Side-chain preferences of a minibinder against bacterial 3-oxoacyl-ACP reductase

A lone tryptophan marks the binding site on the target, a bacterial 3-oxoacyl-ACP reductase. It lies in a loop just beyond a β-strand, with largely nonpolar helical surfaces on either side of that strand. The 71-residue minibinder pairs its fourth strand with this target strand, laying its sheet against one flank and its helix against the other. Every structure and binding outcome described here is computed rather than measured.

Target sequence: MKLASKTAIVTGAARGIGFGIAQVLAREGARVIIADRDAHGEAAAASLRESGAQALFISCNIAEKTQVEALFSQAEEAFGPVDILVNNAGINRDAMLHKLTEADWDTVIDVNLKGTFLCMQQAAIRMRERGAGRIINIASASWLGNVGQTNYSASKAGVVGMTKTACRELAKKVSR

Starting binder sequence: MSRVIELEPGYVARVLWQDEEGLRLLAIEAIVPGENGKEAKMVALAIGNADDPEEIDLARRIMREMKRHMQ

The predicted pose of the binder on its target:
Amino acid sequence: MKLASKTAIVTGAARGIGFGIAQVLAREGARVIIADRDAHGEAAAASLRESGAQALFISCNIAEKTQVEALFSQAEEAFGPVDILVNNAGINRDAMLHKLTEADWDTVIDVNLKGTFLCMQQAAIRMRERGAGRIINIASASWLGNVGQTNYSASKAGVVGMTKTACRELAKKVSR
Amino acid sequence: MSRVIELEPGYVARVLWQDEEGLRLLAIEAIVPGENGKEAKMVALAIGNADDPEEIDLARRIMREMKRHMQ
Repeated sequence: MKLASKTAIVTGAARGIGFGIAQVLAREGARVIIADRDAHGEAAAASLRESGAQALFISCNIAEKTQVEALFSQAEEAFGPVDILVNNAGINRDAMLHKLTEADWDTVIDVNLKGTFLCMQQAAIRMRERGAGRIINIASASWLGNVGQTNYSASKAGVVGMTKTACRELAKKVSR
Repeated sequence: MSRVIELEPGYVARVLWQDEEGLRLLAIEAIVPGENGKEAKMVALAIGNADDPEEIDLARRIMREMKRHMQ
């Protein structure tokens, strides 16, 4: 699929899997926003521009509502309406159930689950209004057996649940 | 119960919800090596027009890129 004139936000895209996703979208012609709290995101966006793509880094902690609002506003100012959201940002704070601290629980839930919700919410507001758009939520590859990942597993199961509900709310609104 | 579309060996698209206008929620699933020799499942969930072959193909390419980086 050619994504010419499409604008995409990829969260957690400064490095690793998120950057690989951004490269795929950029290769298909999308204008790509690298959203990450890691300042390496500027080098990542520059790398895409060196390969001929339109790309921009926007610093964002997706666990913070006001930063997510700013991310979407700045992306629109730069590249126009957001057509594609890829929720890839996520972290691990592994510990056995009896040793997992509340702080590490909260941190993982705040980023993986709340952060995905906040980005979905901003995308949904805009996509409902336009009648078009796509949301791709990255769920766990290893959620069925990883010892020490109670928080991570909970967050990714929550992402599945949110996606099912969001689909029922949005599907007819964004099919255009 | 769920309709399954084989994309390539090890990658399937599972239709999680559809209505009279098409396939609405799609899970792209890949079986990958997990920790300690166990298999794991990668899942990307897409909201949009999942009847469009190009959207399925995009989701599949995203999953392939994810698998490459996990190895």

(1) The binder with aspartate 57 to lysine and leucine 58 to glycine, both in its helix, is predicted to bind less avidly than the starting design. Originally, Asp57 has no steady partner, while Leu58 rests on target Leu3 and Leu25. This candidate cannot be placed reliably, so its contacts are unknown. Glycine plausibly removes nonpolar packing and loosens the helix, but its effect cannot be separated from the charge reversal.

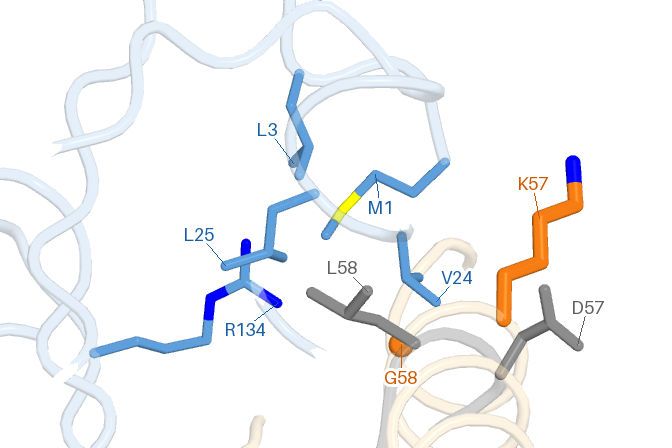
Leucine 58 to glycine and aspartate 57 to lysine are overlaid on the earlier pose, with old side chains gray, new ones orange and target residues, including Leu3, Leu25 and Arg134, blue. Here and below, any dashes link polar atoms that lie close in one sampled model; the text goes by what most predictions agree on, which may be fewer bonds.

(2) Mutating leucine 25 to tyrosine, in the binder's third strand, is predicted to leave binding unchanged. Leucine lies against target Lys164 and Cys167, whereas tyrosine meets Cys167 and Ala171. Binder Arg24 loses Ala171, and binder Leu58 loses target Leu25. The ring seems merely to redistribute contacts, and leucine stays.

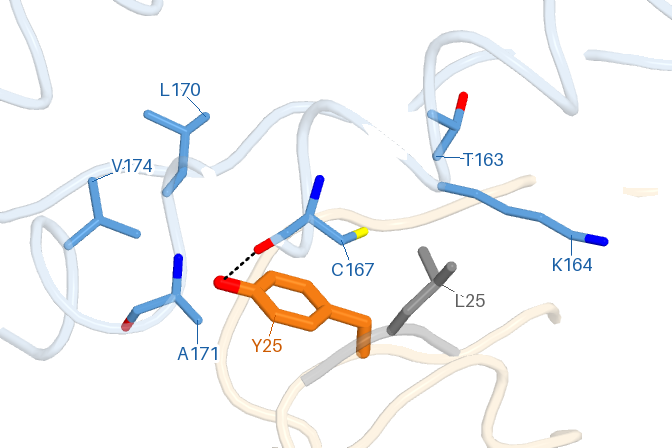
Leucine 25 to tyrosine is shown with target Lys164, Cys167 and Ala171.

(3) With valine 43 to alanine, in the fourth strand, predicted affinity is retained. Alanine gives up valine's packing against target Ala139 but keeps the backbone hydrogen bond to it; binder Leu58 again loses target Leu25. Strand pairing needs no particular side chain, which may explain the tolerance. The mutation is not kept.

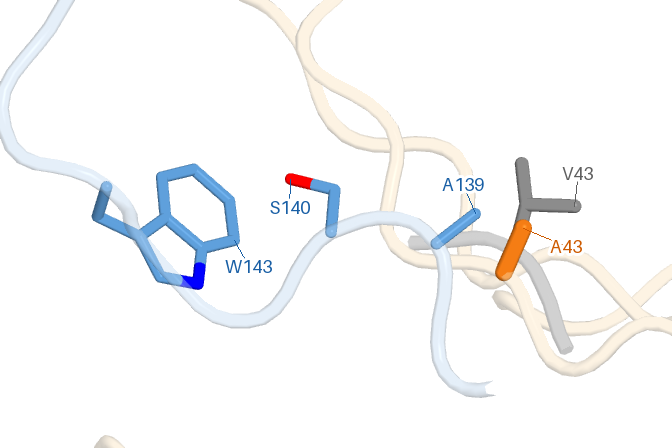
Valine 43 to alanine appears beside target Ala139, Ser140 and Trp143.

(4) The leucine 25 to phenylalanine candidate seems, as modelled, to match the starting design's affinity. The ring only grazes target Cys167, where leucine packs against both it and Lys164, and binder Leu58 parts from target Leu25. Neither aromatic residue offers an advantage here, so the starting design stands.

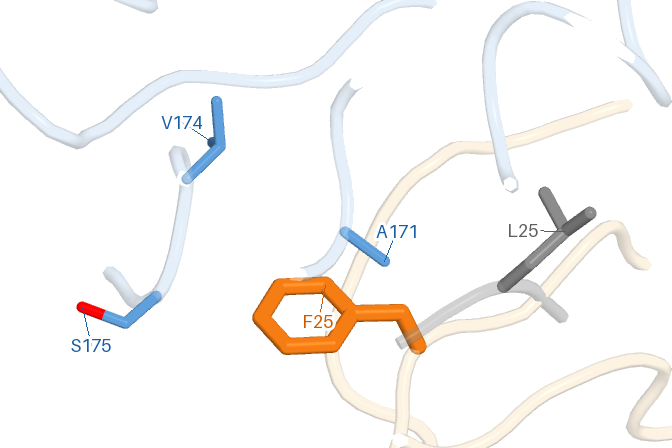
Leucine 25 to phenylalanine is shown near target Ala171, Val174 and Ser175, with the old binder overlaid on the new pose.

(5) Glutamate 54 to aspartate, early in the helix, is computed to be a probable wash. Either acid makes only glancing contact with target Lys2, so shortening it presumably costs little. Binder Met70 also leaves target Ile17. Glutamate is retained.

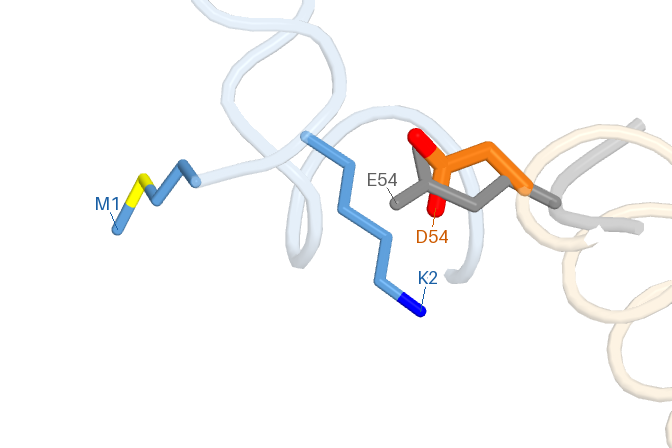
Glutamate 54 to aspartate appears with target Met1 and Lys2.

(6) The binder with arginine 24 to serine, in the third strand, and arginine 61 to methionine, in the helix, is expected to bind far more avidly than the starting design. Arg24 rests on target Ala171, whereas serine just brushes Cys167. Arg61 forms a salt bridge with target Glu28, whereas methionine fits against Lys2, Leu3, Val24 and Glu28. The pose shifts, bringing binder Asp19, Leu23 and Leu25 onto target Ala171, Leu170 and Thr163, respectively, while binder Leu58, Met66 and Met70 lose target Leu25, Ile138 and Ile17. A flexible nonpolar chain may suit the patch around Leu3 and Val24 better than a charge does, although neither mutation is tested alone. Both are carried forward.

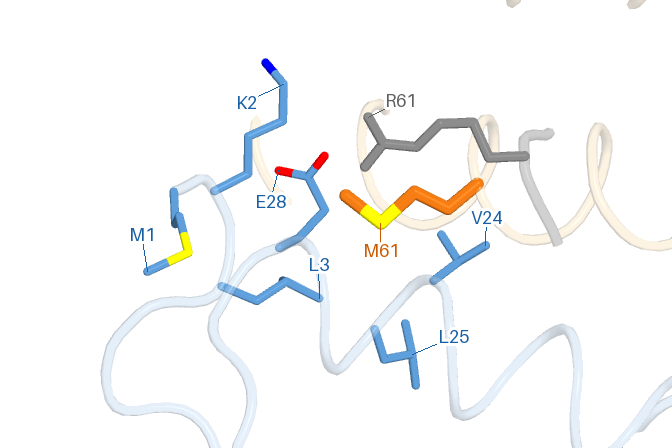
Arginine 61 to methionine is shown among target Lys2, Leu3, Val24 and Glu28.

(7) Glutamate 21 to aspartate, in a binder loop, is predicted to make no real difference relative to the best design so far. Glutamate skims target Lys172 and Arg176, while aspartate settles against Ser175. This peripheral exchange preserves the charge and is not adopted.

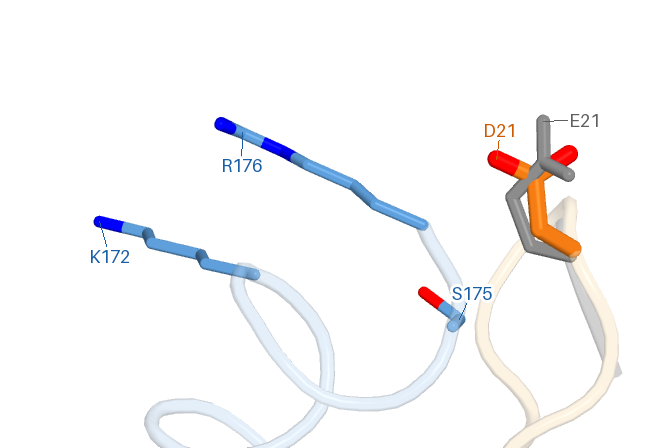
Glutamate 21 to aspartate appears near target Lys172, Ser175 and Arg176.

(8) With valine 43 to leucine, predicted affinity improves over the best design so far. The backbone hydrogen bond to target Ala139 persists, though valine's contact with Trp143 is absent in this model. Binder Met42, Ala46 and Met66 gain target Ala139, Ile136 and Ile138, respectively; Met42 and Met66 lose target Ile17, and binder Ile62 loses Ile136. Since leucine adds no contact itself, the benefit may come from resettling its neighbours along the target strand. Leu43 is kept.

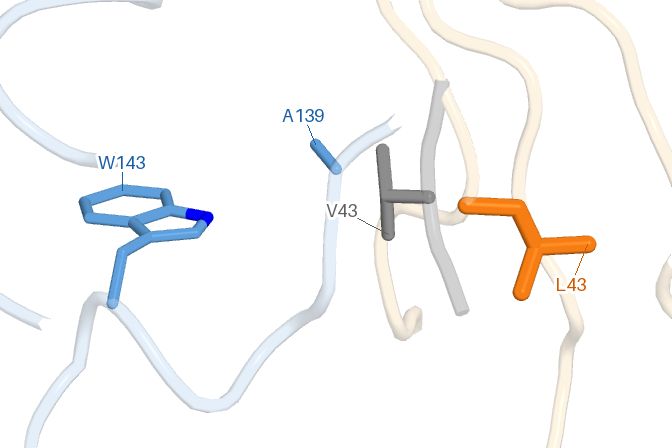
Valine 43 to leucine is shown with target Ala139 and Trp143.

(9) Glutamate 21 to aspartate, now alongside Leu43, seemingly gives the same computed affinity as the best design so far. A faint contact with target Ser175 becomes closer packing, and binder Lys41 reaches target Trp143. Neither appears to matter much, and Glu21 remains.

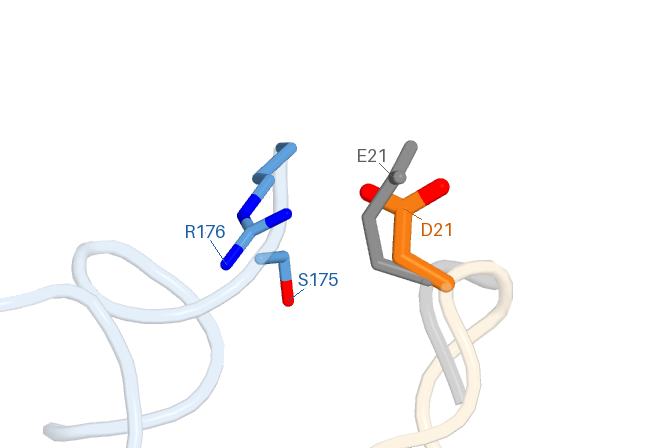
Glutamate 21 to aspartate appears beside target Ser175 and Arg176.

(10) Tryptophan 17 to valine, in the second strand, together with methionine 66 to tryptophan, in the helix, is a probable impairment to modelled binding. Binder Trp17 spans target Cys167, Arg168 and Ala171, but valine scarcely reaches Arg168. Position 66 trades target Ile138 for Ile17 and Trp143, while binder Ile62 regains target Ile136 and binder Glu65 loses target Val24. Uncovering the target helix may be costly, as may the bulk at 66; the pair leaves this unresolved and is set aside.

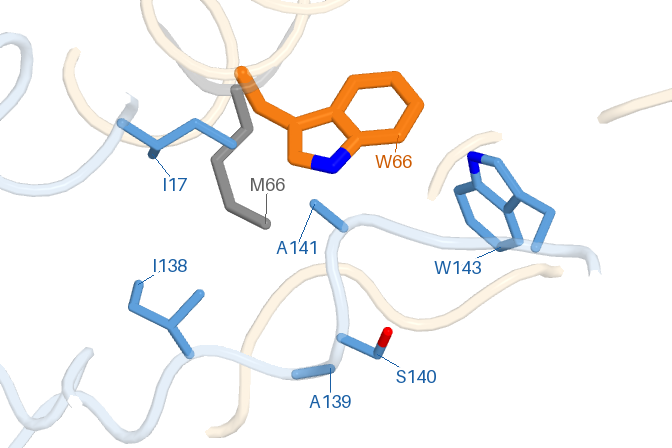
Methionine 66 to tryptophan is shown among target Ile17, Ile138 and Trp143.

(11) The binder with glutamate 55 to threonine, in the helix, is predicted to bind more avidly than the best design so far. Glutamate's packing and salt bridge with target Arg134 give way to a hydrogen bond. Binder Asn49 gains a hydrogen bond to the backbone of target Ser175, and binder Lys41 and Glu54 meet target Trp143 and Lys6. A short polar group may engage the arginine while letting nearby residues fit more closely. Thr55 is carried forward.

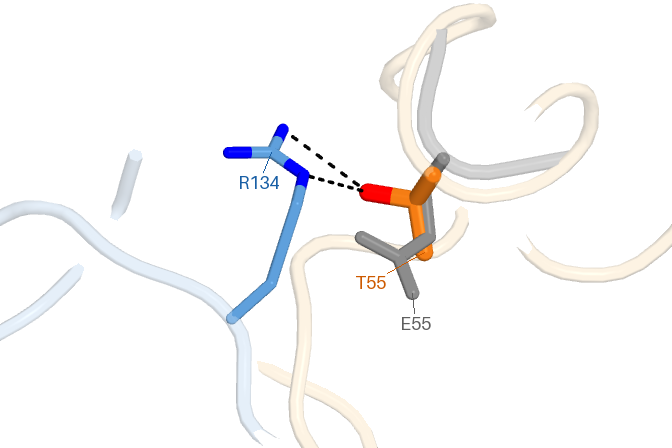
Glutamate 55 to threonine appears with target Arg134.

(12) Leucine 58 to phenylalanine is predicted to weaken binding. By now this helix leucine sits against target Ile84, Arg134 and Ile136. Phenylalanine keeps the isoleucines and exchanges Arg134 for target Leu3 and Leu25, but binder Glu54 loses target Leu3 and Lys6, and binder Ile62 loses Ile136. The rigid ring may prop its neighbours away from the target. Leucine stays.

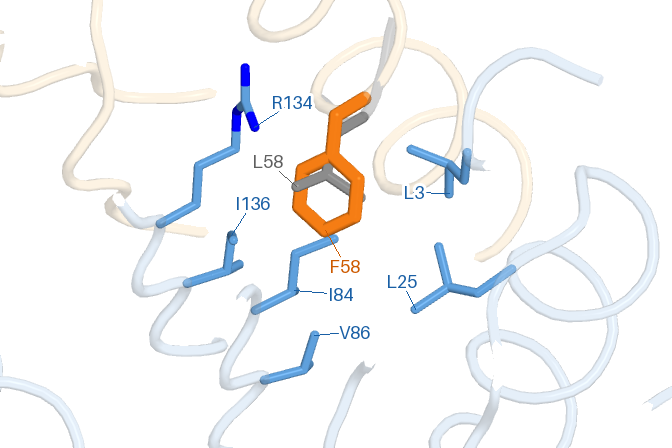
Leucine 58 to phenylalanine is shown among target Leu3, Leu25, Ile84, Arg134 and Ile136.

(13) With aspartate 57 to glutamine and isoleucine 62 to phenylalanine, both helical, computed affinity falls below that of the best design so far. Glutamine still touches target Lys2 but forfeits aspartate's salt bridge to it. Phenylalanine keeps target Ile21, Val86 and Ile136 and adds Ile138, while binder Ala44 loses Ile138 and binder Lys41 loses Trp143. Lost charge pairing, crowding or both could be responsible, and neither mutation is kept.

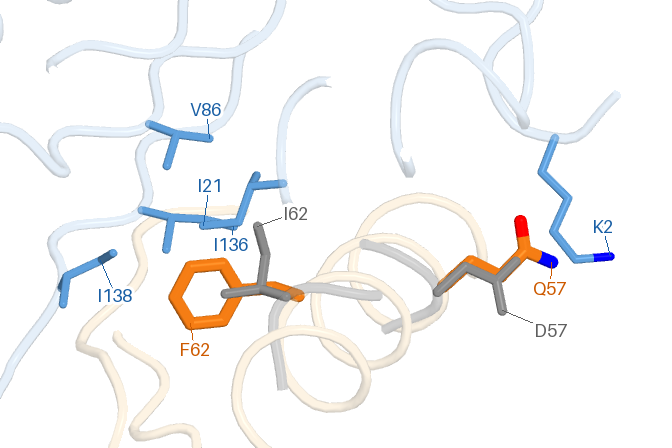
Isoleucine 62 to phenylalanine and aspartate 57 to glutamine appear with target Lys2, Ile21, Val86, Ile136 and Ile138.

(14) The leucine 45 to phenylalanine candidate appears equal in predicted affinity to the best design so far. This fourth-strand position keeps its backbone hydrogen bond to target Asn137 and its packing against Val160 and Thr163, and the ring also reaches Lys164. There is apparently room for bulk but no reward, so Leu45 remains.

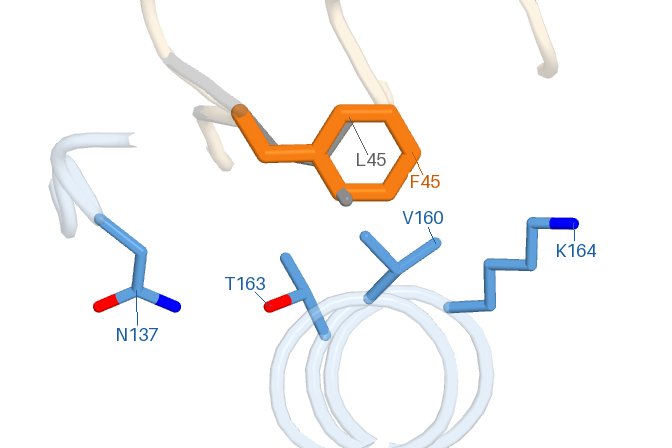
Leucine 45 to phenylalanine is shown with target Asn137, Val160, Thr163 and Lys164.

(15) Glutamate 21 to aspartate, with Thr55 now present, is computed to be probably neutral. Both acids merely brush target Ser175, and binder Lys41 slips off target Trp143 without evident cost. The mutation is not adopted.

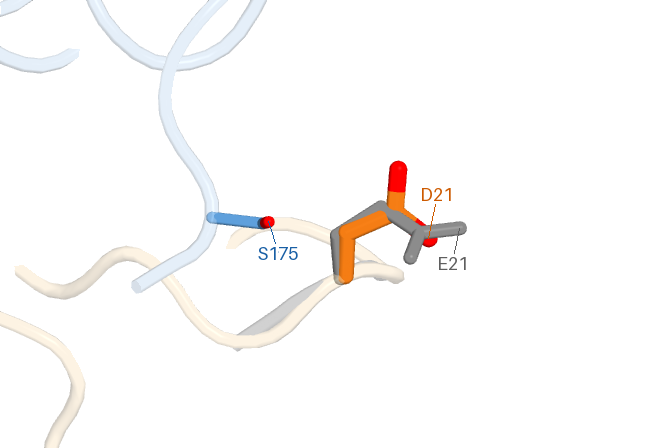
Glutamate 21 to aspartate appears next to target Ser175.

The best design overall comes from candidate 11 and combines arginine 24 to serine, valine 43 to leucine, glutamate 55 to threonine and arginine 61 to methionine. Its interface is modelled with confidence, and it is predicted to bind far better than the starting design.

Its sequence is: MSRVIELEPGYVARVLWQDEEGLSLLAIEAIVPGENGKEAKMLALAIGNADDPETIDLARMIMREMKRHMQ

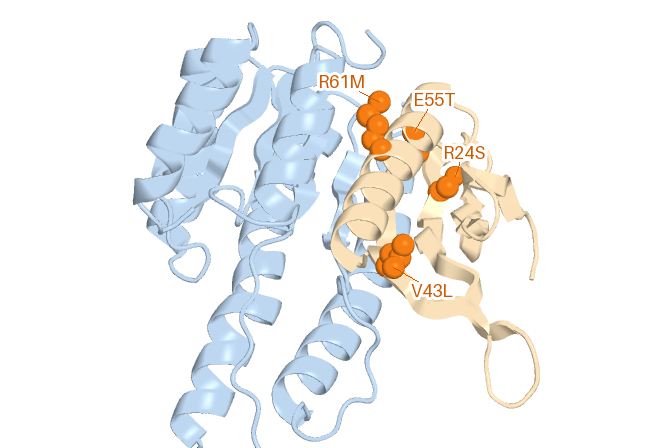
The whole complex is shown with the target pale blue, the binder pale orange and the side chains that differ from the start as orange spheres.

For this target, the predictions favor a binder strand whose residues 43, 45 and 47 pair through the backbone with target Ala139, Asn137 and Ile135. Leucine is preferred to valine at 43 and touches target Trp143 in the best design. Binder Trp17, Leu23, Leu25, Leu45 and Ile47 supply nonpolar cover for the target helix around Thr163 and Cys167. Aromatic rings at binder positions 25 or 45 add nothing, nor does a shorter acid at 21.

On the binder helix, the predictions favor aliphatic Leu58 and Ile62 against the target sheet, and methionine at 61, assessed only together with serine at 24. Polar residues line the rim: binder Thr55 hydrogen-bonds to target Arg134, while binder Asp52, Glu54 and Asp57 pair with target Arg134, Lys6 and Lys2. The models argue against phenylalanine at 58 and, as pairs, against Lys57 with Gly58, Val17 with Trp66, and Gln57 with Phe62. Where the binder helix meets the target's nonpolar surface, they favor medium-sized side chains that leave neighbouring contacts intact.